Designing a minibinder against a Roseimicrobium TIGR03067 domain

A surface of strands, loops and a short helix, with nonpolar side chains scattered among charged ones, poses a chemical problem: a binder must bury enough nonpolar area to hold on while compensating any polar groups it takes out of water. The target here was a TIGR03067 domain-containing protein from Roseimicrobium, possibly one domain of it, and the binder was a helical minibinder of 72 residues. All structures and binding effects came from computation, not measurement.

Target sequence: MLRVLTFMVVATFLGMSQMSFAAPPSGDLTLMEGTWKVKYGEKGNKPLTTDQLRAMSIRITGPLFAILINGKVETAGLLRLDSSKEPKQLRMESPDGQKAALGIYKFETSELRFCWDNSPGKRPATFSGVNEKGSLIYLRLVKATP

Starting binder: MPEARRANQELLELIVEKTGEAEREALRERLRALLREEGLSEEERAAIRRVQRIFERYVRRTPDGKPDPILQ

Co-folded model of the target and the binder:
Amino acid sequence: MLRVLTFMVVATFLGMSQMSFAAPPSGDLTLMEGTWKVKYGEKGNKPLTTDQLRAMSIRITGPLFAILINGKVETAGLLRLDSSKEPKQLRMESPDGQKAALGIYKFETSELRFCWDNSPGKRPATFSGVNEKGSLIYLRLVKATP
Amino acid sequence: MPEARRANQELLELIVEKTGEAEREALRERLRALLREEGLSEEERAAIRRVQRIFERYVRRTPDGKPDPILQ
Repeated sequence: MLRVLTFMVVATFLGMSQMSFAAPPSGDLTLMEGTWKVKYGEKGNKPLTTDQLRAMSIRITGPLFAILINGKVETAGLLRLDSSKEPKQLRMESPDGQKAALGIYKFETSELRFCWDNSPGKRPATFSGVNEKGSLIYLRLVKATP
Repeated sequence: MPEARRANQELLELIVEKTGEAEREALRERLRALLREEGLSEEERAAIRRVQRIFERYVRRTPDGKPDPILQ
């Protein structure tokens, strides 16, 4: 048991050194392409209601994103990612570049998890839609069937 | 995937509709800046260029709001 763990640590360390040589992967936007429904979410320090979950979707096309409510675009802009950070980082920019919301994301099994702060300033450190200001949004997204 | 391409065009149309001309110009420059970044995959570059081509169709609209005939 202990010797196996020692070998795994050495191999992991060498593998990590070689991985840092590669150019940053940017294929996460490709994986995000399409329409996403909300399986669970938190906004304003509360879970989203069943009606809110049903009404909301996110559409991602290349670097463009839109948040739709009942089929109408409520918010749209540019999505920027940094997959070299932990948690992986996202930025939602307004179309004119004047405003940005900072967040984090991860892929987990068949879900895409987003968490961002609608107020200026700080990037969330954890996947939670609860903070003192009520400014966080947390979504668990699943790909919509075509 | 023709239906996906049409849906992408419709999404971009809705975004352009919600923005003013200054915001649309800023978006155009932002897309150019993204293409100048190092480290993008060829798939990502292609996706950004696809969005650029569709977006330029809207910027070239005539003053009466009709699409540029070349883009139709």

Trial 1. Leu27Lys+Arg30Met altered the binder's second helix. The starting design had no reliable pose, so neither old residue had assignable contacts. With this pair introduced, binding was predicted to weaken. The variant also lacked a dependable pose, leaving no structural explanation, and the start remained the running best.

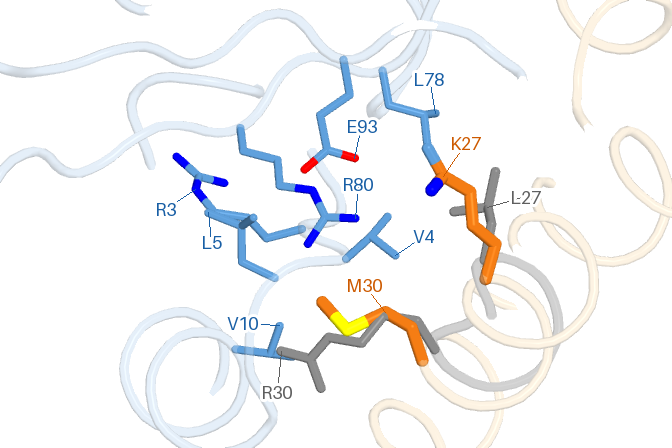
Leu27Lys+Arg30Met near target Leu78, Arg80 and Glu93, with the old binder laid onto the new pose, old side chains gray, new ones orange and target residues blue. These views use one predicted model apiece and draw its polar contacts as dashes; a bond that most other predictions lack is treated as absent in the text.

Trial 2. Ile15Trp+Glu44Asn changed the first and third helices, again at residues without known partners. Predicted affinity for the target worsened. No trustworthy pose emerged, so neither the added bulk nor the lost charge could be singled out.

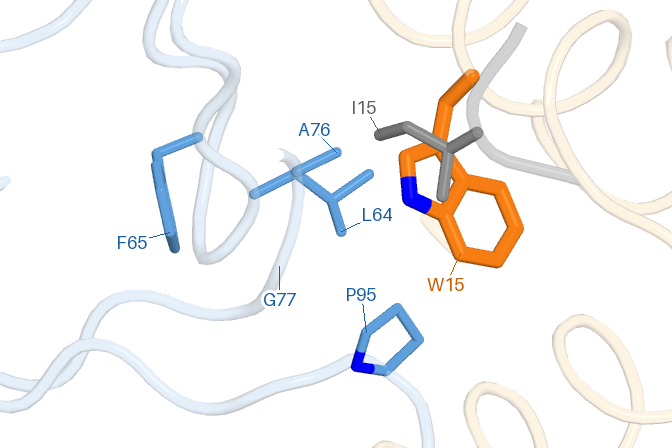
Ile15Trp with target Leu64, Phe65, Ala76 and Pro95.

Trial 3. Ala7Ser added a hydroxyl to the first helix, where the alanine had no established contact. Of the running best and this variant, neither was predicted to be the better binder. The pose stayed uncertain and the start was retained.

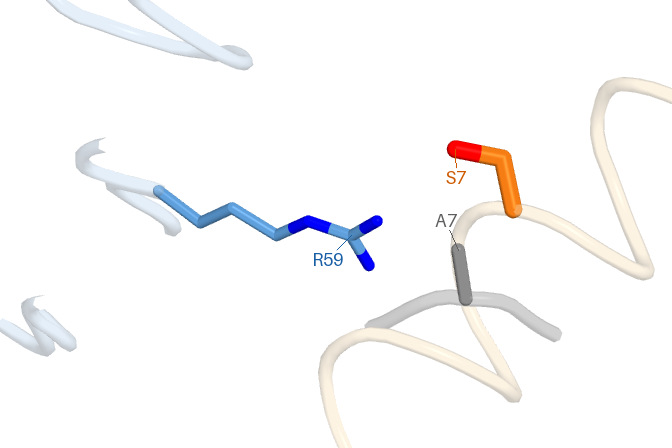
Ala7Ser with target Arg59.

Trial 4. Leu14Met+Ala47Ser made conservative replacements in the first and third helices, whose contacts were still undefined. Given these, the variant was expected to roughly equal the running best. It also failed to settle on the target and was not kept.

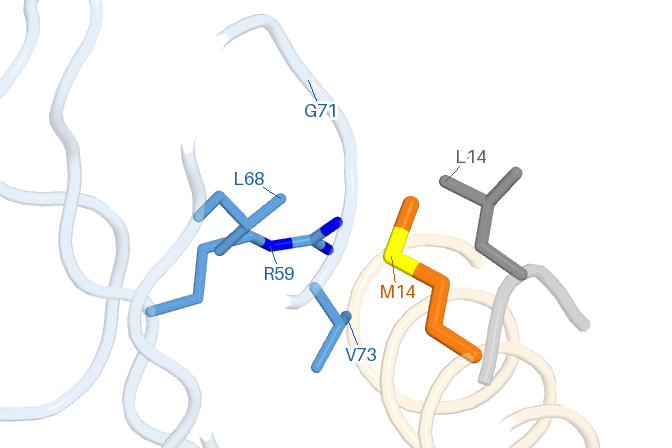
Leu14Met with target Arg59, Leu68 and Val73.

Trial 5. Leu34Ile moved a side-chain branch closer to the backbone in the second helix, at a leucine with no assignable partner. Once it was introduced, the design became a tighter binder in the prediction. A credible pose appeared, with Ile34 against target Arg80. Isoleucine's shape may have suited the aliphatic stem of that arginine, though one contact hardly explains a whole pose. This became the running best.

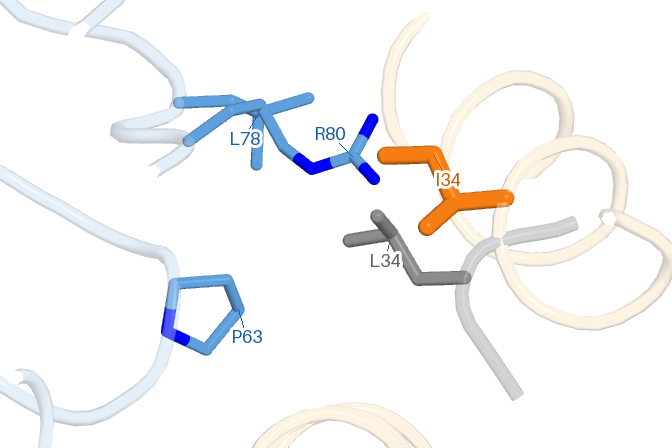
Leu34Ile with target Pro63, Leu78 and Arg80.

Trial 6. In Leu27Asp+Glu37Trp+Glu44Pro, the binder's Leu27 had packed on target Leu78 and Pro95. Its Glu37, in a loop, and Glu44 had formed salt bridges with target Arg80, and Glu44 had also touched target Leu29. The variant was expected to bind far less avidly than the running best. The pose was lost. A charge on a nonpolar patch, the missing salt bridges and a helical proline were all plausible causes.

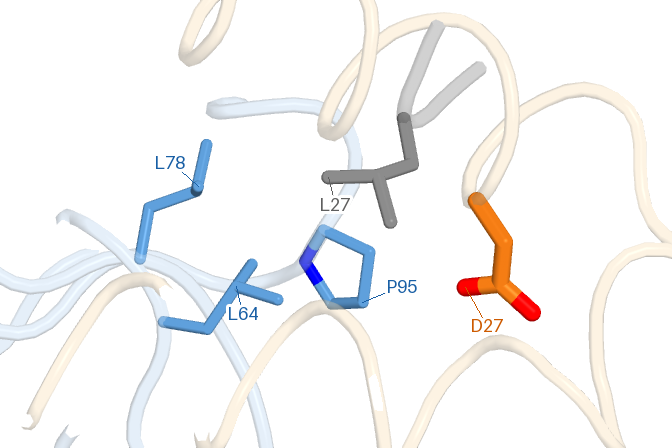
Leu27Asp, with the variant laid onto the earlier pose, beside target Leu64, Leu78 and Pro95.

Trial 7. Glu23Pro+Glu37Thr replaced a second-helix glutamate that grazed target Pro95 and the loop glutamate paired with target Arg80. With these in the binder, binding was predicted to weaken. Again no convincing pose remained. Both variants lacking Glu37 had now lost the pose, suggesting that its salt bridge mattered, but both had also gained a helical proline.

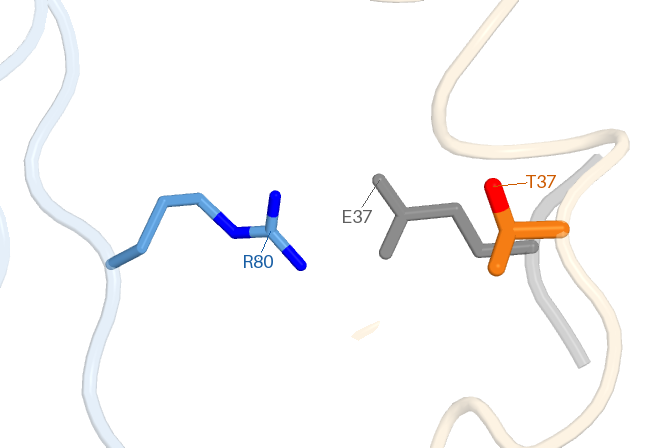
Glu37Thr, with the variant laid onto the earlier pose, beside target Arg80.

Trial 8. Glu10Asp+Thr19Tyr changed two first-helix residues: Glu10 had a salt bridge with target Arg59, and Thr19 had no persistent contact. Predicted affinity improved greatly. Tyr19 packed on target Ala76 and Pro95 and hydrogen-bonded to the Ala76 backbone, while the shorter Asp10 only brushed target Arg59. The binder's Glu23 now lay near the like-charged target Asp96. Tyrosine's reach, ring and hydroxyl offered the likelier explanation, although it was not tested alone. Both replacements were carried forward.

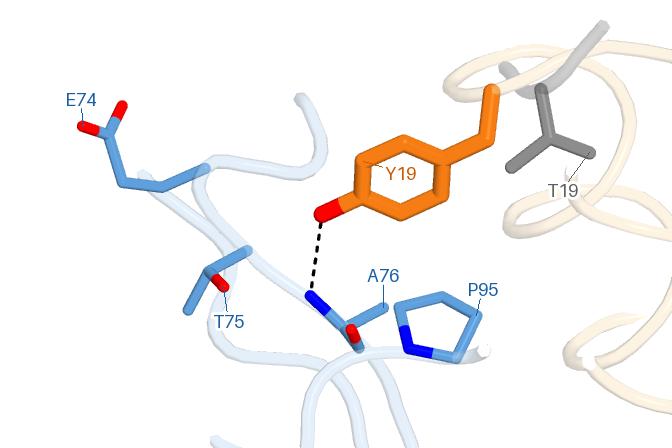
Thr19Tyr with target Thr75, Ala76 and Pro95.

Trial 9. Ala4Arg+Ile70Pro replaced residues in the first helix and the tail, neither in steady contact with the target. Of the two designs, the variant was the better predicted binder. Arg4 lightly touched target Glu33 and Thr61, Pro70 made no lasting contact, and the binder's Ile15 gained packing on target Pro95. Attraction to Glu33 may have helped, as might a stiffer tail. The pair joined the running best.

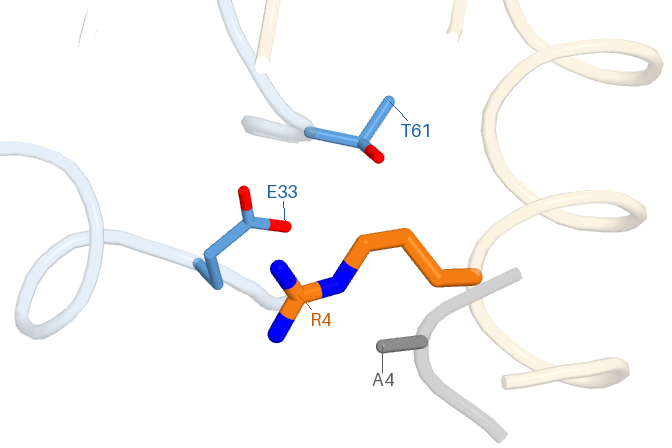
Ala4Arg with target Glu33 and Thr61.

Trial 10. Arg30Pro replaced a second-helix arginine that packed on target Leu78, Asp96 and Gly97 and formed a salt bridge with target Glu93, despite lying near target Arg80. Given this replacement, the variant was expected to fall short of the running best. Pro30 kept only the Leu78 contact, and the binder's Glu43 lost contacts with target Gly27, Leu29 and Thr30. Proline probably both removed useful interactions and distorted the helix.

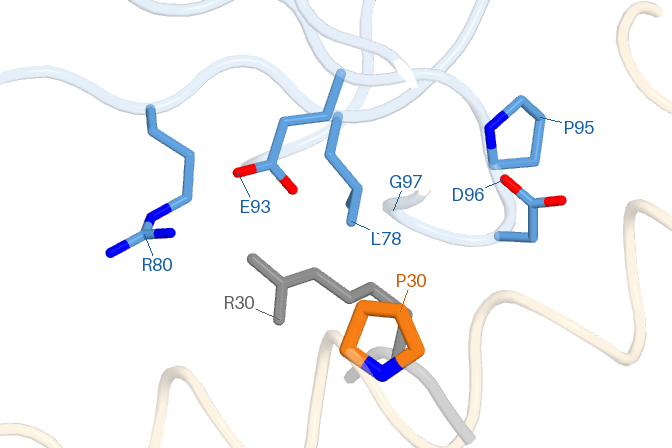
Arg30Pro with target Leu78, Arg80, Glu93 and Asp96.

Trial 11. Leu14Gln+Leu40Lys replaced a first-helix leucine resting on target Val73 and a loop leucine that skimmed target Arg80. Once these were introduced, the design became a weaker binder in the model. Gln14 still touched Val73 and hydrogen-bonded to the target backbone at Gly71 and Val73, but Lys40 brought positive charge near Arg80, and the binder's Leu11 left target Thr61 and Leu64. Repulsion or shifted packing may have outweighed the new bonds.

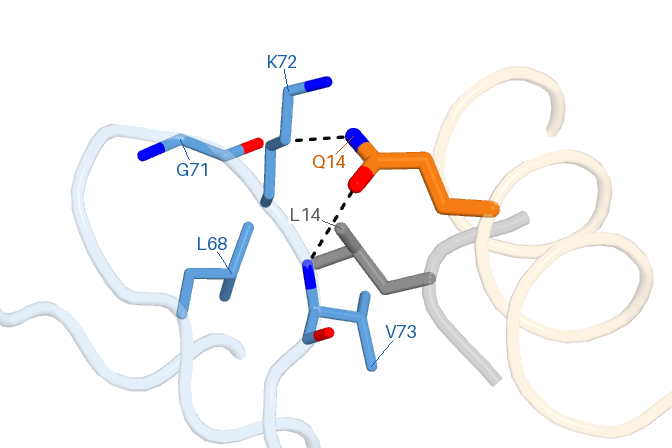
Leu14Gln, with the old binder laid onto the new pose, beside target Gly71 and Val73.

Trial 12. In Leu31His+Ala47Pro, the second-helix leucine had lightly touched target Pro63 and Leu78, and the third-helix alanine had sat against target Gly62. The binder with both was predicted to bind much less avidly. His31 packed on target Pro63, Pro47 moved to target Leu29, and the binder's Ala7 and Leu11 came off target Thr61. A disrupted third helix or a polar ring in nonpolar surroundings could have been responsible.

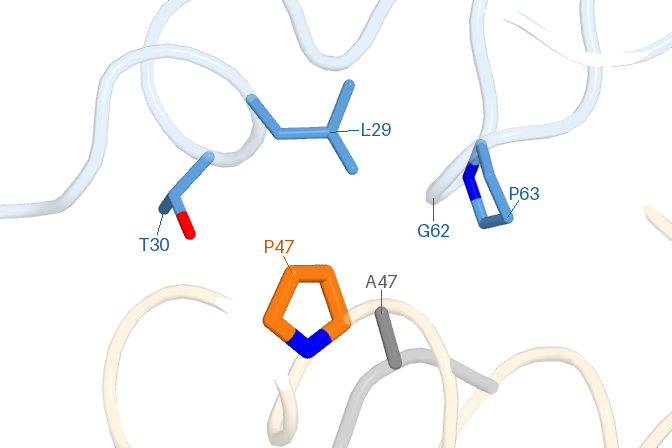
Ala47Pro with target Leu29, Gly62 and Pro63.

Trial 13. Leu11Phe+Glu43Ser altered two well-connected binder residues. Leu11 had packed on target Arg59, Thr61, Leu64 and Phe65. Glu43, in the third helix, had touched target Gly27 and Leu29 and hydrogen-bonded to the Gly27 backbone and to both backbone and side chain of Thr30. With the pair introduced, predicted binding weakened. Phe11 additionally reached target Ala66, but Ser43 merely grazed Gly27. Serine was probably too short for the hydrogen bonds, and the ring may also have displaced neighbours, since the binder's Ala7, Leu12 and Ile15 lost packing.

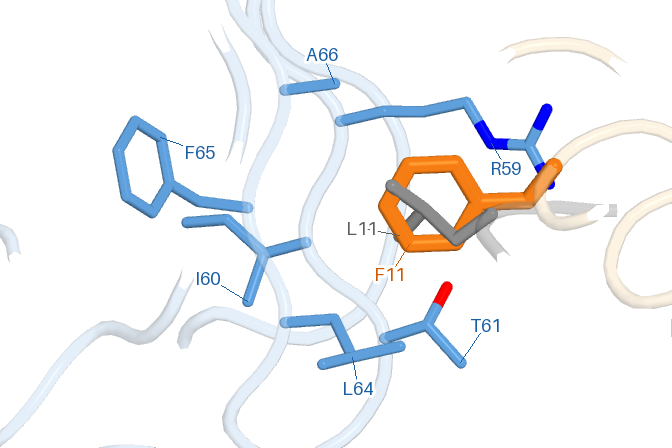
Leu11Phe with target Arg59, Thr61, Leu64, Phe65 and Ala66.

Trial 14. Asn8Asp+Leu11Glu+Tyr19Phe ran along the first helix. Asn8 had touched target Thr61, Leu11 had lain on the patch around target Leu64, and Tyr19 had supplemented its packing with hydrogen bonds to target Thr75 and the Ala76 backbone. Computed affinity worsened. Asp8 approached the like-charged target Glu33, Glu11 traded most of its packing for a salt bridge with target Arg59, and Phe19 kept its packing but lost the hydrogen bonds. Each was a plausible cost, and they could not be separated.

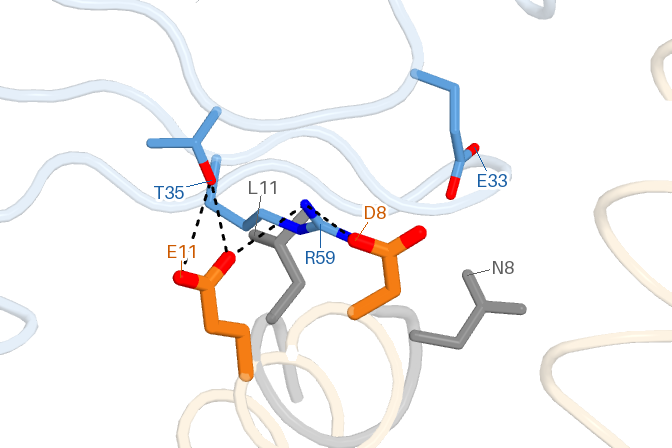
Asn8Asp+Leu11Glu, with the old binder laid onto the new pose, beside target Glu33 and Arg59.

Trial 15. Glu43Asn shortened and neutralized the side chain that bonded to target Gly27 and Thr30. Of the two designs, the running best was predicted to bind better. Asn43 kept a hydrogen bond to Thr30, touched target Pro25 and bonded to the target's Ser26 backbone, but gave up the original backbone bonds. This isolated replacement suggested that glutamate's length and charge suited the start of the target's short helix, where backbone amides typically welcome a carboxylate.

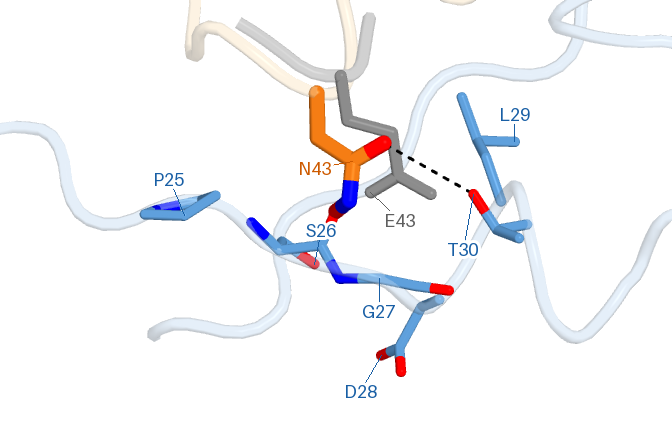
Glu43Asn with target Pro25, Ser26, Gly27 and Thr30.

Trial 16. Arg30Gln put a neutral, helix-compatible residue in place of the arginine that lay across target Leu78, Asp96 and Gly97 and paired with Glu93. Given that change, the variant was expected to trail the running best. Gln30 kept Leu78 and hydrogen-bonded to the target backbone at Ser94 and Pro95, but lost the salt bridge and the other packing. Since glutamine and proline both fared worse, arginine's charge and reach probably mattered in themselves.

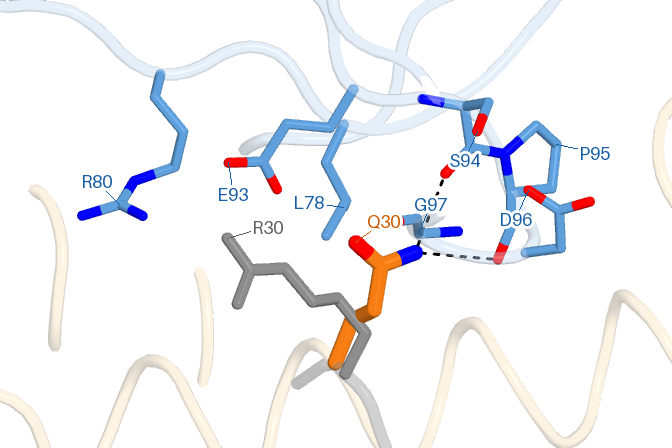
Arg30Gln with target Leu78, Glu93, Ser94 and Pro95.

Trial 17. Ala7Ser+Leu11Phe enlarged two binder residues that packed on target Thr61, with Leu11 also covering target Arg59, Leu64 and Phe65. Once they were introduced, the design became a weaker predicted binder. Ser7 made a backbone hydrogen bond to Arg59 and Phe11 reached target Ala66, while the binder's Leu12 left target Leu64 and its Ile15 left target Pro95. The same losses in trial 13 hinted that phenylalanine pushed the helix aside, although it was never tested alone.

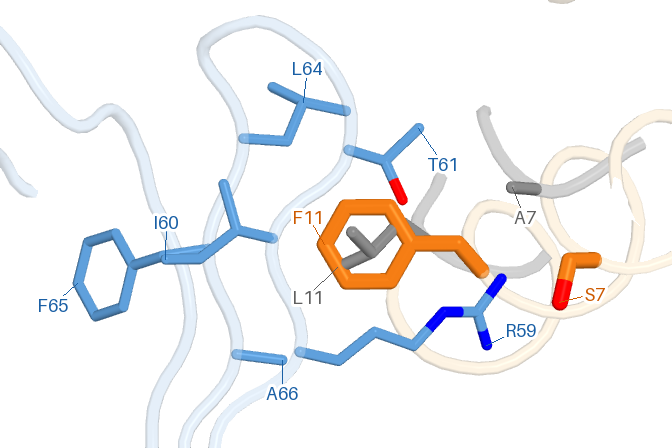
Ala7Ser+Leu11Phe with target Arg59, Thr61, Leu64 and Ala66.

Trial 18. In Glu23Ile+Gly39Arg+Glu44Gln, the binder's Glu23 had packed on target Pro95 close to the acidic Asp96, loop residue Gly39 had no regular partner, and Glu44 had a salt bridge with target Arg80. The variant was expected to bind more avidly than the running best. Ile23 kept Pro95 without the repulsion, Gln44 hydrogen-bonded to the target's Leu81 backbone, and Arg39 made no stable contact. The binder's Ile15, Leu31 and Ala47 gained packing on target Leu64, Leu78 and Pro63, respectively, while its Leu12 and Leu27 left Leu64. Relief of repulsion plausibly contributed, but credit belonged to the set, which was carried forward.

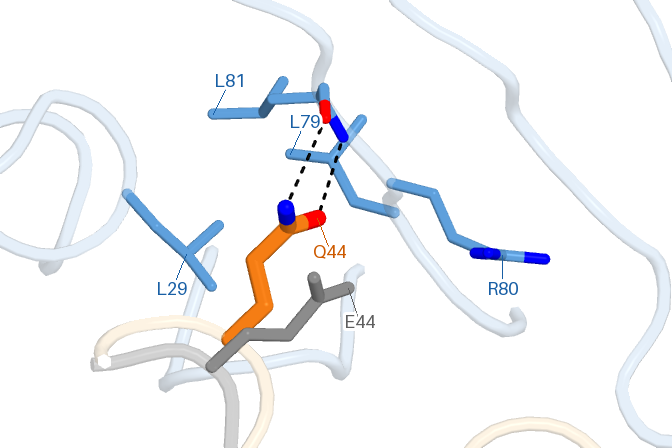
Glu44Gln with target Leu29, Arg80 and Leu81.

Trial 19. Ala7Ser+Ala22Arg replaced the alanine against target Thr61 and a second-helix alanine without steady contacts. With these introduced, binding was predicted to weaken. Ser7 still packed on Thr61 and Arg22 found no partner. Elsewhere, the binder lost the hydrogen bond from Asn8 to target Thr61, the packing of Ala47 on target Pro63 and the salt bridge from Arg50 to target Glu33. The contacts did not reveal which replacement caused this.

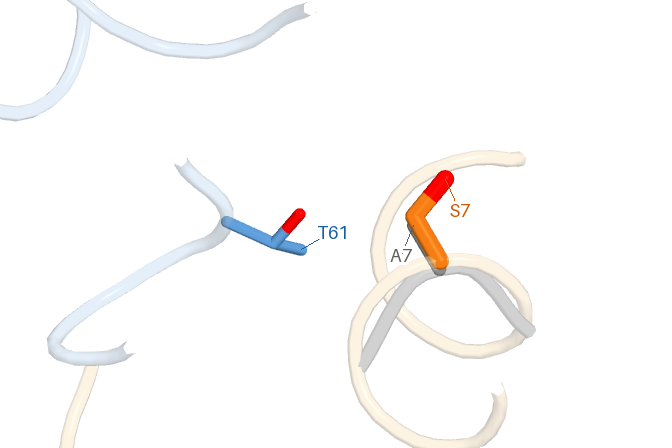
Ala7Ser with target Thr61.

The overall best was the design from trial 18, predicted to bind far better than the start and with a well-defined interface. It carried Ala4Arg+Glu10Asp+Thr19Tyr+Glu23Ile+Leu34Ile+Gly39Arg+Glu44Gln+Ile70Pro.

Final binder: MPERRRANQDLLELIVEKYGEAIREALRERLRAILREERLSEEQRAAIRRVQRIFERYVRRTPDGKPDPPLQ

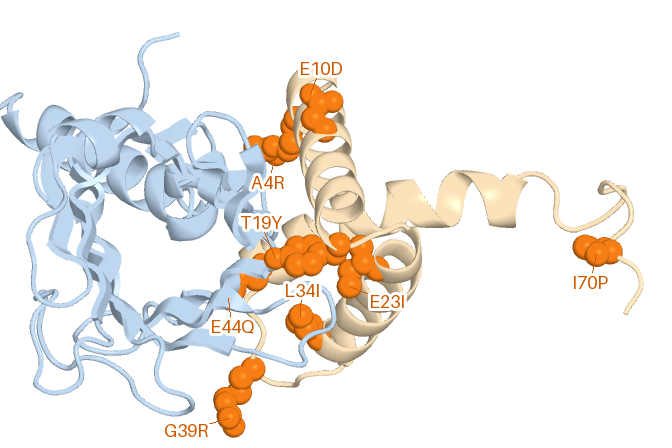
The whole final complex, with the target pale blue, the binder pale orange and side chains that differ from the start as orange spheres.

The predictions favored an aliphatic centre, with the binder's Leu11, Ile15, Ile23, Leu27, Leu31 and Val51 covering the target surface around Pro63, Leu64, Leu78 and Pro95, and its Leu14 on target Val73. The best design also kept alanines at binder positions 7 and 47, against target Thr61 and Gly62, and a tyrosine at 19 that both packed and hydrogen-bonded at target Ala76.

Single replacements gave the firmest support to isoleucine at binder position 34 against target Arg80, arginine at 30 reaching target Glu93, and glutamate at 43 meeting the target backbone from Gly27 to Thr30. Less directly, the predictions favored an acid at binder position 37 for target Arg80 and arginines at 4 and 50 for target Glu33, while a neutral glutamine was acceptable at 44.

Mostly on the evidence of combined replacements, the predictions argued against prolines within the contacting helices, charge at binder positions 11 and 27, phenylalanine at 11, and like charges facing target Glu33, Arg80 or Asp96, unless offset as Arg30's appeared to be. A new hydrogen bond or salt bridge was no assurance of better predicted binding when existing packing was lost.